# Antibody Fv against a Halothiobacillus SirA family protein

The starting design is an antibody Fv with heavy (HC) and light (LC) variable domains, modelled against a helix-and-loop surface of a SirA family protein from Halothiobacillus. None of these binders has been made or assayed, so all structures and binding effects are predictions.

Target sequence: MEVIDARGLRCPMPLLRARRFLSTIAPGEVVQIWATDLGAPADFEAYCAQTGHELIGVEREAAAPEFFKITLAKCS

Starting design: VH: QVQLQESGPELVKPGASVKISCKASGYTFTDDAMSWVKQSNGKSLEWIGIIDPKDGVANYNQKFKGKATLTVDQASSTAYMQLNSLTSEDSAVYYCVRVENEEPHLYYWGQGTTLTVSS VL: DIVLTQSPSSIYASLGERVTLTCKASQDIYDSLNWFQQKPGKSPKTLIYRTSNLMDGVPSRFSGGGSGQDYSLTISSLEFEDIGIYYCLQHFKVPFTFGGGTRLEIK

Modelled complex:
């Protein structure tokens, strides 16, 4: 599973980084995005709904600072 | 000193296309995003979209999909916006806006490009 | 889309007066609000980022505040150079949106 570290980036930069990576992988492959931007979970939810990518989950990591782990799979 | 130098004023006919440039200097072009904003009637501001110069991936305001196309040329540190199928409603001042990727995410505005679509 | 409603649309005030502009968002934007000043014939200039932080070089008579859906910009003592249009911008969620602006004039 590939991880994209987008912590510290503001909307919509985490999404743009993920979109670039998704263009390089095969359908069904999984990527995880790390983000501190409060809007990132909603951004990825909407993106997956629009594209058909599967939003596998959003986890909140209790680090300093706290961040989201957003996991998704590329659609076919 | 950070500078965003936009191309000069444009006078074009309806139905044509135009490509506005924004040359960046004073920072590493690929470190920050470039946004574009339309100002109509000297007042109304609308966000058009944003592009990551590192890889050319853009996000658009739905209102401007099909109207605007954002591109970058890393070698010349220049962002471009092409506007298609111009009408009088596209007459406006267009700004490029550098948006820092890292905290504090500051905004830096170009001088603006006036586009006049004559009918 | 998140709508930003600025009020009042115009302020006509005397030198030295305290002036307050408001920006109301249609939903919580979590302090993701910038204020810009546009002087006549010039491009916008960022004054305040993330609700209350002054850009370097901005006079201390400017201050910003608020939270949730309700934000404000205050000029503690109006000066002639403050004439212009003031805009708020939310950068919480795309599409980014601007308020309609508040025009500030001297009596």
């Amino acid at each position: 599973m590939e991880v994209i570290d987008a912590r510290g980036l503001r909307c919509p930069m985490p999404l743009l980084r993920a979109r670039r990576f998704l263009s390089t992988i095969a359908p069904g492959e999984v990527v995880q995005i790390w983000a501190t931007d409060l809007g990132a979970p909603a951004d990825f939810e909407a993106y997956c709904a629009q594209t058909g990518h599967e939003l596998i989950g959003v986890e909140r990591e209790a680090a300093a600072p706290e961040f989201f782990k957003i996991t998704l799979a590329k659609c076919s | 000193q950070v500078q965003l130098q936009e191309s000069g004023p444009e006078l074009v006919k309806p139905g044509a296309s135009v490509k506005i440039s924004c040359k960046a200097s004073g920072y590493t072009f690929t470190d920050d995003a470039m946004s574009w904003v339309k100002q109509s009637n000297g007042k109304s501001l609308e966000w058009i979209g944003i592009i990551d110069p590192k890889d050319g991936v853009a996000n658009y305001n739905q209102k401007f999909k099909g109207k605007a196309t954002l591109t970058v040329d890393q070698a010349s540190s220049t962002a471009y916006m092409q506007l298609n199928s111009l009408t009088s409603e596209d007459s406006a001042v267009y700004y490029c806006v550098r948006v820092e990727n890292e905290e504090p995410h500051l905004y830096y505005w170009g001088q603006g490009t006036t586009l006049t679509v004559s009918s | 889309d998140i709508v930003l409603t600025q009020s009042p649309s115009s302020i006509y005030a005397s030198l030295g007066e305290r002036v307050t502009l408001t920006c109301k968002a249609s939903q919580d934007i979590y302090d993701s609000l910038n204020w810009f000043q546009q002087k006549p014939g010039k491009s916008p200039k960022t004054l305040i980022y993330r609700t209350s932080n002054l850009m370097d070089g901005v006079p201390s008579r400017f201050s910003g505040g608020g939270s949730g859906q309700d934000y404000s910009l205050t000029i503690s003592s109006l000066e002639f150079e403050d004439i212009g249009i003031y805009y708020c911008l939310q950068h919480f969620k795309v599409p980014f949106t601007f308020g309609g602006g508040t025009r500030l004039e001297i009596k």

Numbering runs sequentially along each chain rather than following an antibody scheme. Binder residues carry HC or LC, and unprefixed residues belong to the target. The parent sequence is the best design at the time of each mutant.

The heavy chain lies along a target helix. HC Ala33, Asp52 and Asn101 surround Met13, and HC Asp52 forms a salt bridge with Arg17, close to the like-charged HC Lys54. HC Val57 rests against Leu16, Arg19 and Arg20. In the preceding target loop, Arg10 meets HC His105 and LC His91, while Pro12 sits against HC Ile50, LC Val94 and LC Phe96. LC Tyr30 and Phe92 cover Leu38.

## 1. HC p.Ala58Leu + LC p.Val94Arg

Once HC p.Ala58Leu + LC p.Val94Arg is made, the predicted interaction is severely undermined. In the parent sequence, the HC Ala58 backbone in CDR-H2 hydrogen-bonds to Arg19, and LC Val94 in CDR-L3 leans on Pro12. The mutant cannot be placed reliably. A long cation may suit the nonpolar proline poorly, but either substitution could be responsible.

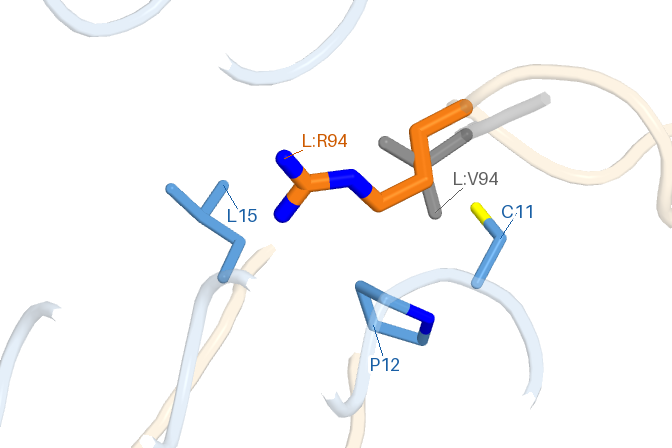
LC p.Val94Arg laid onto the parent pose near Cys11, Pro12 and Leu15, with the old side chain gray, the new one orange and target residues blue. Here and below, any dashes link polar atoms that lie close in one sampled model; the description keeps to bonds found in a majority of the models.

## 2. HC p.Glu103Asp

Against the target, HC p.Glu103Asp is predicted to perform far worse than the parent sequence. HC Glu103 in CDR-H3 only grazes Gly8, yet shortening it by a methylene leaves the binding mode uncertain. The charge is unchanged, so reach or loop conformation may matter.

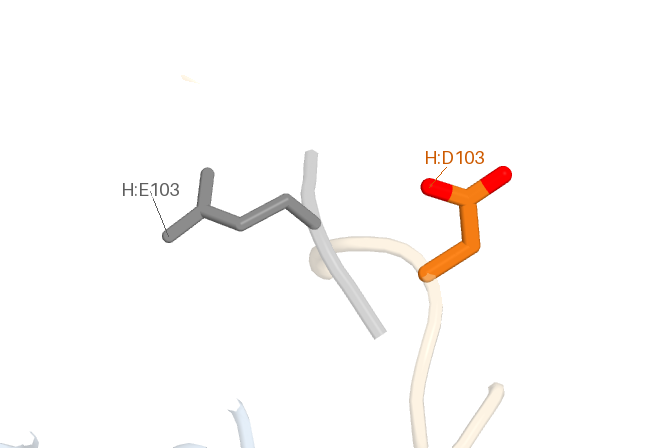
HC p.Glu103Asp, with no target residue near enough to be drawn.

## 3. HC p.Glu102Pro

Modelling HC p.Glu102Pro suggests much poorer binding. HC Glu102 brushes Gly8 and Leu9, and the proline mutant has no dependable pose. Proline restricts the backbone and removes its amide hydrogen, which could distort CDR-H3.

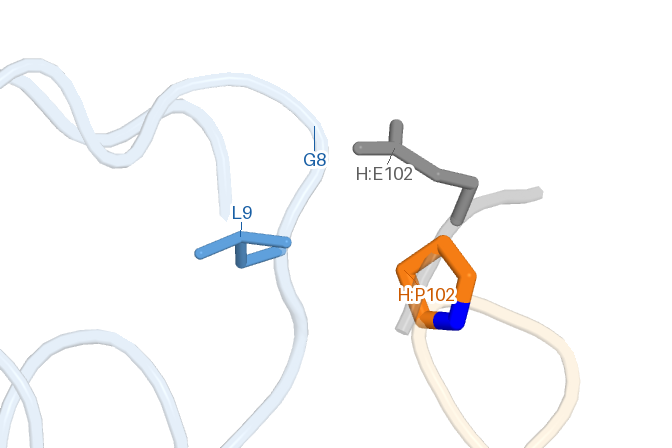
HC p.Glu102Pro beside Gly8 and Leu9.

## 4. HC p.Ala33Gly + HC p.Val57Glu

With HC p.Ala33Gly + HC p.Val57Glu, the predicted interaction is strengthened, and this mutant becomes the parent sequence. Losing the methyl of HC Ala33 in CDR-H1 leaves only a faint touch on Met13. HC Glu57 keeps the valine's contact with Leu16 and Arg20 and forms a salt bridge with Arg19. An acid is a plausible match for this arginine-rich helix, but the gain cannot be assigned to either substitution alone.

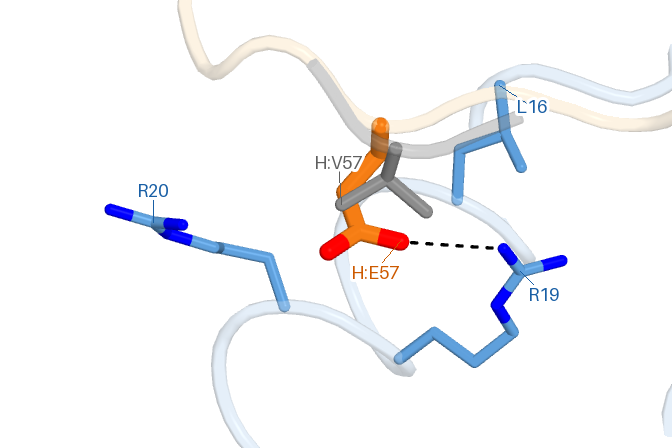
HC p.Val57Glu with Leu16, Arg19 and Arg20.

## 5. HC p.Glu103Asp

On the new background, HC p.Glu103Asp is expected to perform far worse than the parent sequence. The light touch of HC Glu103 on Gly8 again gives way to an unresolved complex. The repeat suggests that charge alone is insufficient here.

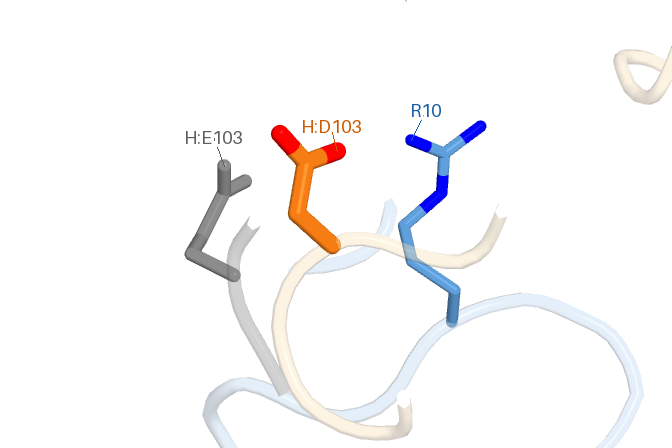
HC p.Glu103Asp laid onto the parent pose near Arg10.

## 6. HC p.Glu103Tyr

Calculations on HC p.Glu103Tyr point to much poorer binding. With a bulky, neutral ring replacing the acid, no trustworthy pose emerges. Both the length and charge of glutamate may count, although its marginal contact with Gly8 does not explain such sensitivity.

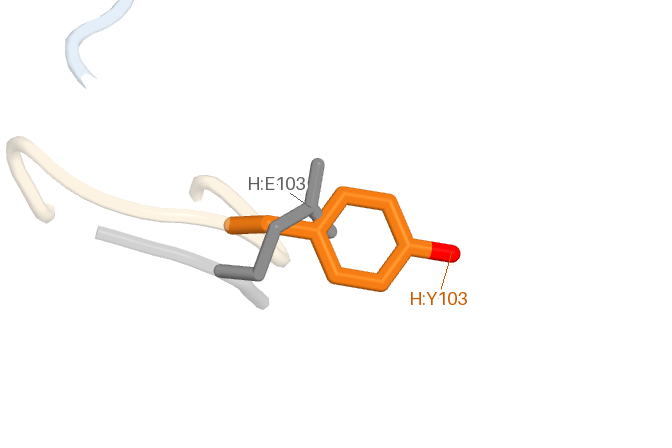
HC p.Glu103Tyr, with no target residue within drawing range.

## 7. HC p.Asp52Ile

Once HC p.Asp52Ile is introduced, the modelled interaction is badly weakened. HC Asp52 in CDR-H2 lies against Met13 and pairs with Arg17, whereas the mutant's placement is uncertain. Isoleucine cannot form that salt bridge, and removing the acid may leave Arg17 and HC Lys54 with unbalanced positive charge.

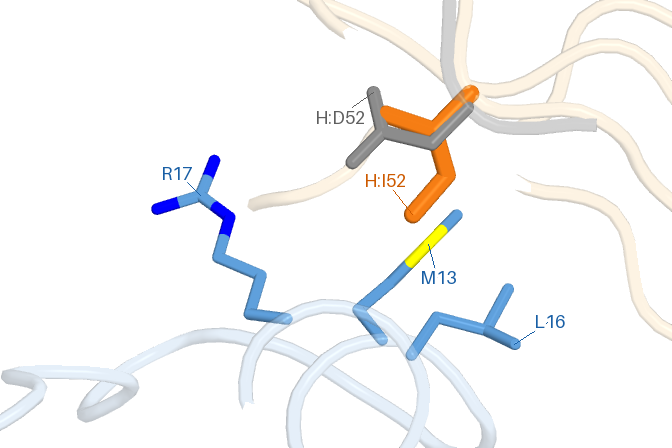
HC p.Asp52Ile with Met13, Leu16 and Arg17.

## 8. HC p.Glu102Arg

HC p.Glu102Arg is predicted to perform better than the parent sequence and is carried forward. Where glutamate only skimmed Gly8 and Leu9, HC Arg102 hydrogen-bonds to the Arg7 backbone and lies along Leu9. Even on this arginine-rich target, a cation can apparently help when it reaches a backbone acceptor.

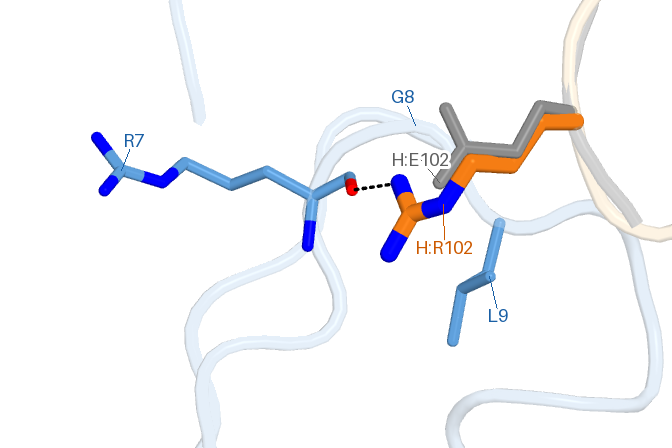
HC p.Glu102Arg with Arg7, Gly8 and Leu9.

## 9. HC p.Arg102Glu + HC p.His105Gly

Modelling HC p.Arg102Glu + HC p.His105Gly suggests far poorer binding. The reversion gives up the Arg7 hydrogen bond and Leu9 contact, while glycine removes the ring that lay against Arg10. Extra contact between HC Glu57 and Arg19 does not compensate. Mutant 8 implies that the reversion costs something, but the share due to HC Gly105 is not isolated.

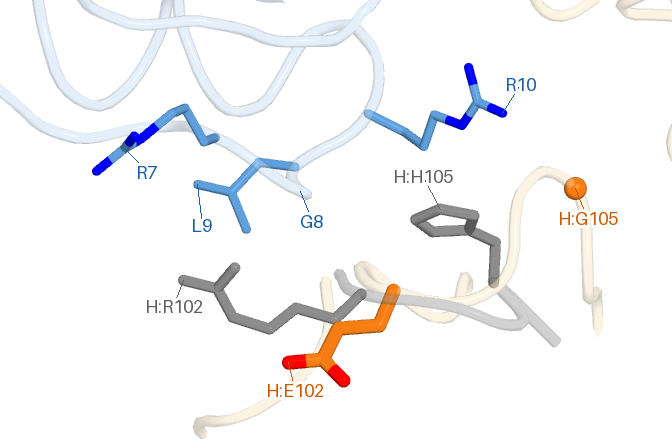
HC p.Arg102Glu + HC p.His105Gly with Arg7, Gly8, Leu9 and Arg10.

## 10. LC p.Phe92Tyr

With LC p.Phe92Tyr, the predicted interaction is undermined. The CDR-L3 ring still covers Leu38 and Gly39, and HC Asp55 even gains a salt bridge with Arg20. The contacts do not explain the decline, though a hydroxyl may be unwelcome on this nonpolar patch.

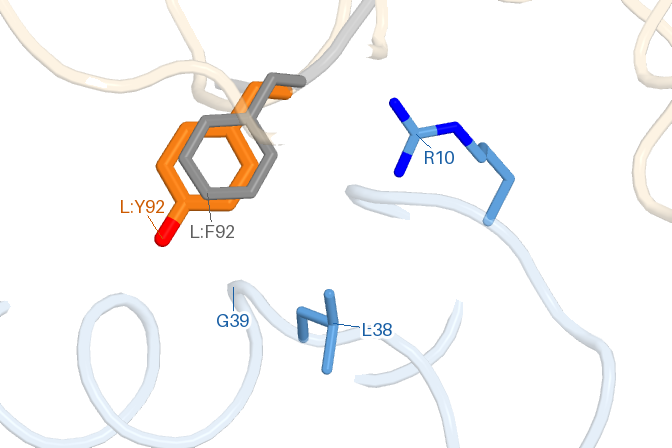
LC p.Phe92Tyr with Arg10, Leu38 and Gly39.

## 11. HC p.Asp52Leu

Against the target, HC p.Asp52Leu is expected to perform worse than the parent sequence. Leucine keeps the Met13 contact and reaches Leu16, which HC Asn59 now also presses against, but the Arg17 salt bridge is gone. Together with the isoleucine result, this suggests that hydrophobic contact cannot replace the charge pair.

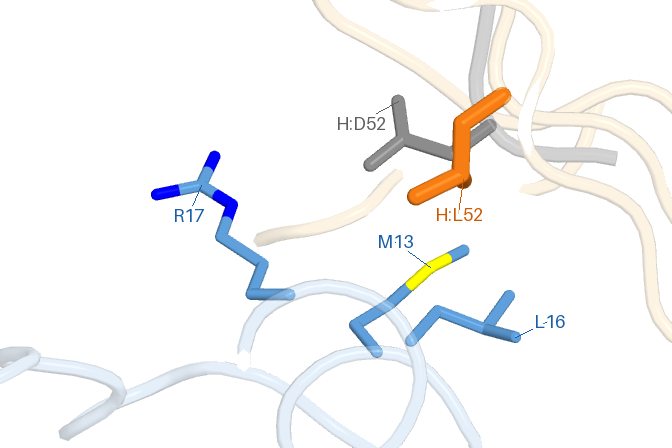
HC p.Asp52Leu with Met13, Leu16 and Arg17.

## 12. LC p.Ser32Asp

Calculations on LC p.Ser32Asp suggest essentially unchanged binding, so the parent sequence stays. The hydrogen bond from this CDR-L1 serine to Arg10 becomes a salt bridge. The cost of stripping water from a carboxylate may cancel the added attraction.

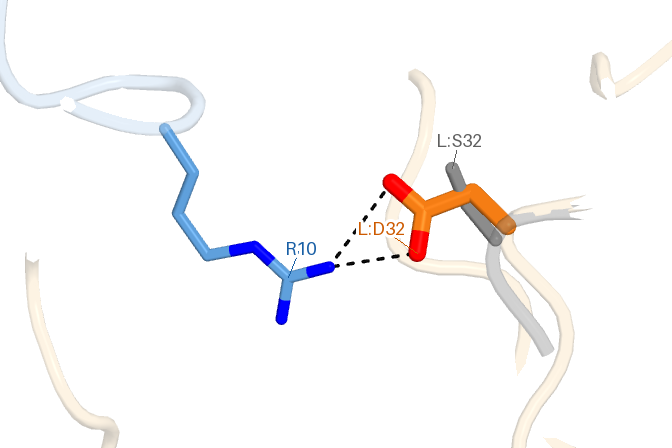
LC p.Ser32Asp beside Arg10.

## 13. HC p.Asn59Gln

Once HC p.Asn59Gln is made, the computed interaction is strengthened, and the substitution is kept. HC Asn59 in CDR-H2 falls just short of firm contact with Pro12, Leu15, Leu16 and Arg19. Glutamine rests on Pro12 and hydrogen-bonds to Arg19, probably because the extra methylene brings its amide within reach. HC Asp55 also gains a salt bridge with Arg20.

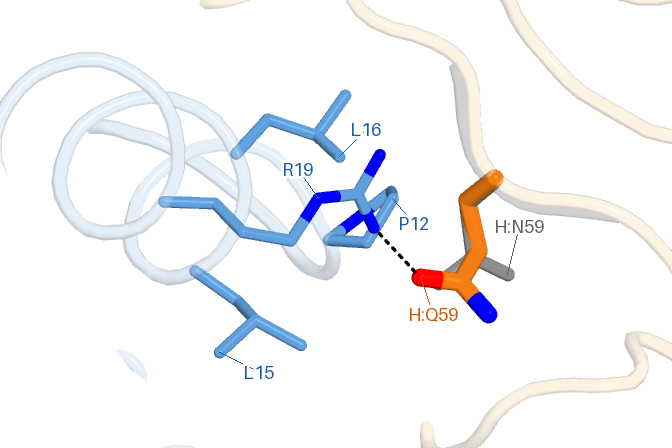
HC p.Asn59Gln with Pro12, Leu15, Leu16 and Arg19.

## 14. LC p.Val94Met

LC p.Val94Met is predicted to perform worse than the parent sequence. Methionine touches Cys11 as well as Pro12, but HC Gln59 loses its Pro12 contact. Arg20 also loses a backbone hydrogen bond with HC Asp55 and a salt bridge with HC Glu57. The longer side chain may nudge CDR-H2 out of position.

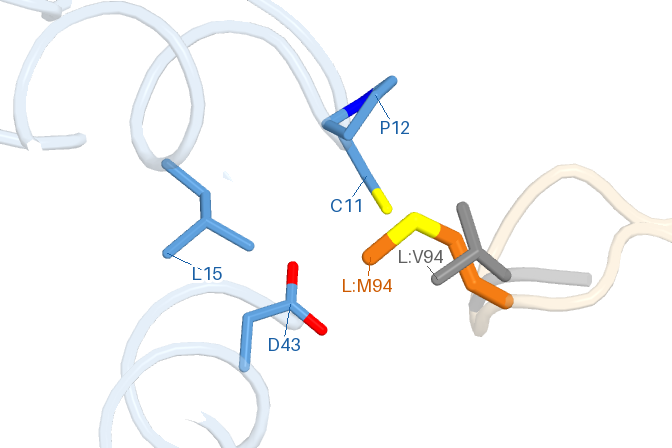
LC p.Val94Met with Cys11, Pro12, Leu15 and Asp43.

## 15. HC p.Tyr107Phe

Modelling HC p.Tyr107Phe suggests better binding, and it joins the parent sequence. Neither ring makes lasting contact with the target, so the effect is probably indirect, through the shape of CDR-H3. HC Glu103 now lies against Arg10 and forms a salt bridge with it, and HC His105 hydrogen-bonds to the Cys11 backbone. These gains appear to outweigh the loss of the bridge between HC Glu57 and Arg20 and of the Pro12 contacts from HC Gln59 and LC Phe96.

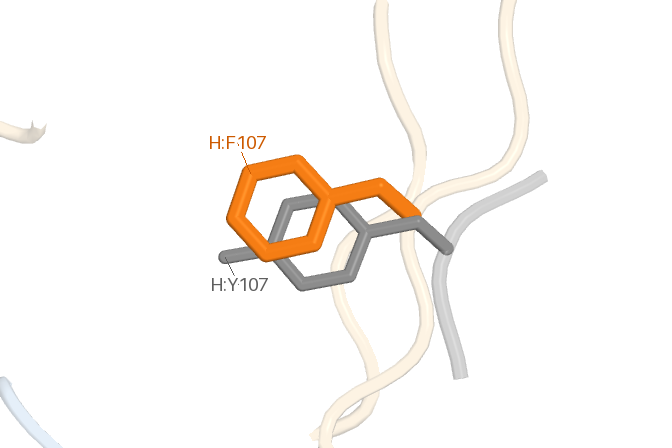
HC p.Tyr107Phe, with no target residue close enough to show.

## 16. LC p.Ser32Asp

When LC p.Ser32Asp is made on this background, the predicted interaction is weakened. Aspartate again turns the Arg10 hydrogen bond into a salt bridge, and LC His91 gains contact with Arg10. However, HC Glu103 no longer lies against that arginine, HC His105 loses its bond to Cys11, and HC Arg102 approaches the like-charged Arg17. A substitution that made no difference earlier now seems to disturb the CDR-H3 arrangement.

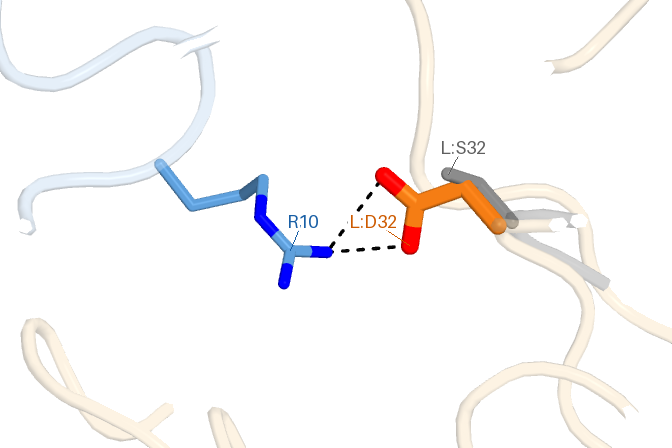
LC p.Ser32Asp next to Arg10.

## 17. HC p.Glu57Val

Against the target, HC p.Glu57Val is computed to perform on par with the parent sequence, which is retained. Valine gives up the Arg19 salt bridge but rests against Leu16, Arg19 and Arg20. That bridge therefore looks dispensable here. HC Gly33 may have contributed to the gain in mutant 4, although the background has since changed.

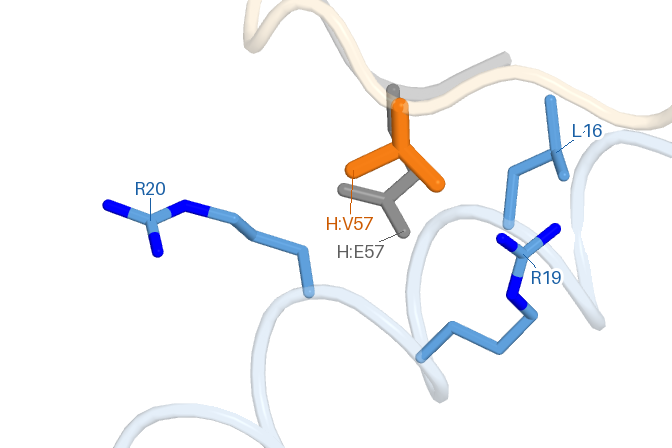
HC p.Glu57Val with Leu16, Arg19 and Arg20.

## 18. LC p.Phe92Leu

Calculations on LC p.Phe92Leu indicate poorer binding. Leucine only skims Arg10, Cys11, Leu38 and Gly39, and HC Glu57 loses its close fit against Arg19. A flat ring seems to cover Leu38 and Gly39 better than a smaller, branched side chain.

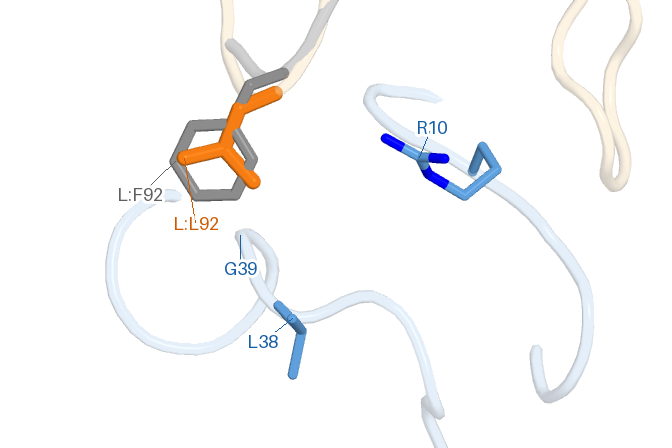
LC p.Phe92Leu with Arg10, Leu38 and Gly39.

## Final design

The best design is mutant 15, which carries HC p.Ala33Gly + p.Val57Glu + p.Asn59Gln + p.Glu102Arg + p.Tyr107Phe and the original LC. It is predicted to bind far better than the starting design, with a confidently modelled interface.

Final sequence: VH: QVQLQESGPELVKPGASVKISCKASGYTFTDDGMSWVKQSNGKSLEWIGIIDPKDGEAQYNQKFKGKATLTVDQASSTAYMQLNSLTSEDSAVYYCVRVENREPHLFYWGQGTTLTVSS VL: DIVLTQSPSSIYASLGERVTLTCKASQDIYDSLNWFQQKPGKSPKTLIYRTSNLMDGVPSRFSGGGSGQDYSLTISSLEFEDIGIYYCLQHFKVPFTFGGGTRLEIK

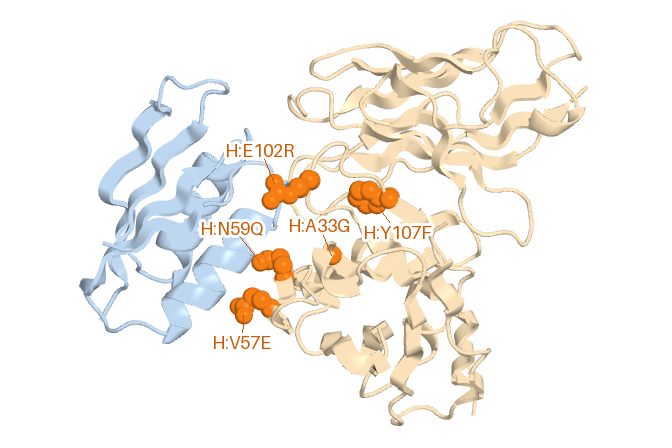
The final complex, with the target pale blue, the binder pale orange and side chains that differ from the start as orange spheres.

## What this target wants from a binder

Along the helix, the predictions favor an acid at HC 52 for Arg17 and a long amide at HC 59 for Arg19. HC 57 accepts glutamate or valine against Leu16.

At the loop, they favor arginine at HC 102, reaching the Arg7 backbone, and glutamate at HC 103, pairing with Arg10. HC His105 and LC Ser32 also engage Arg10, and phenylalanine at HC 107 appears to help indirectly. The nonpolar patches are best served by compact LC Val94 at Pro12 and by the plain ring of LC Phe92 over Leu38 and Gly39.

The predictions argue against aliphatic residues at HC 52, proline at HC 102, aspartate or tyrosine at HC 103, tyrosine or leucine at LC 92, and methionine at LC 94. A further acid at LC 32 is neutral at best, so an extra salt bridge to this target's arginines does not by itself improve predicted binding.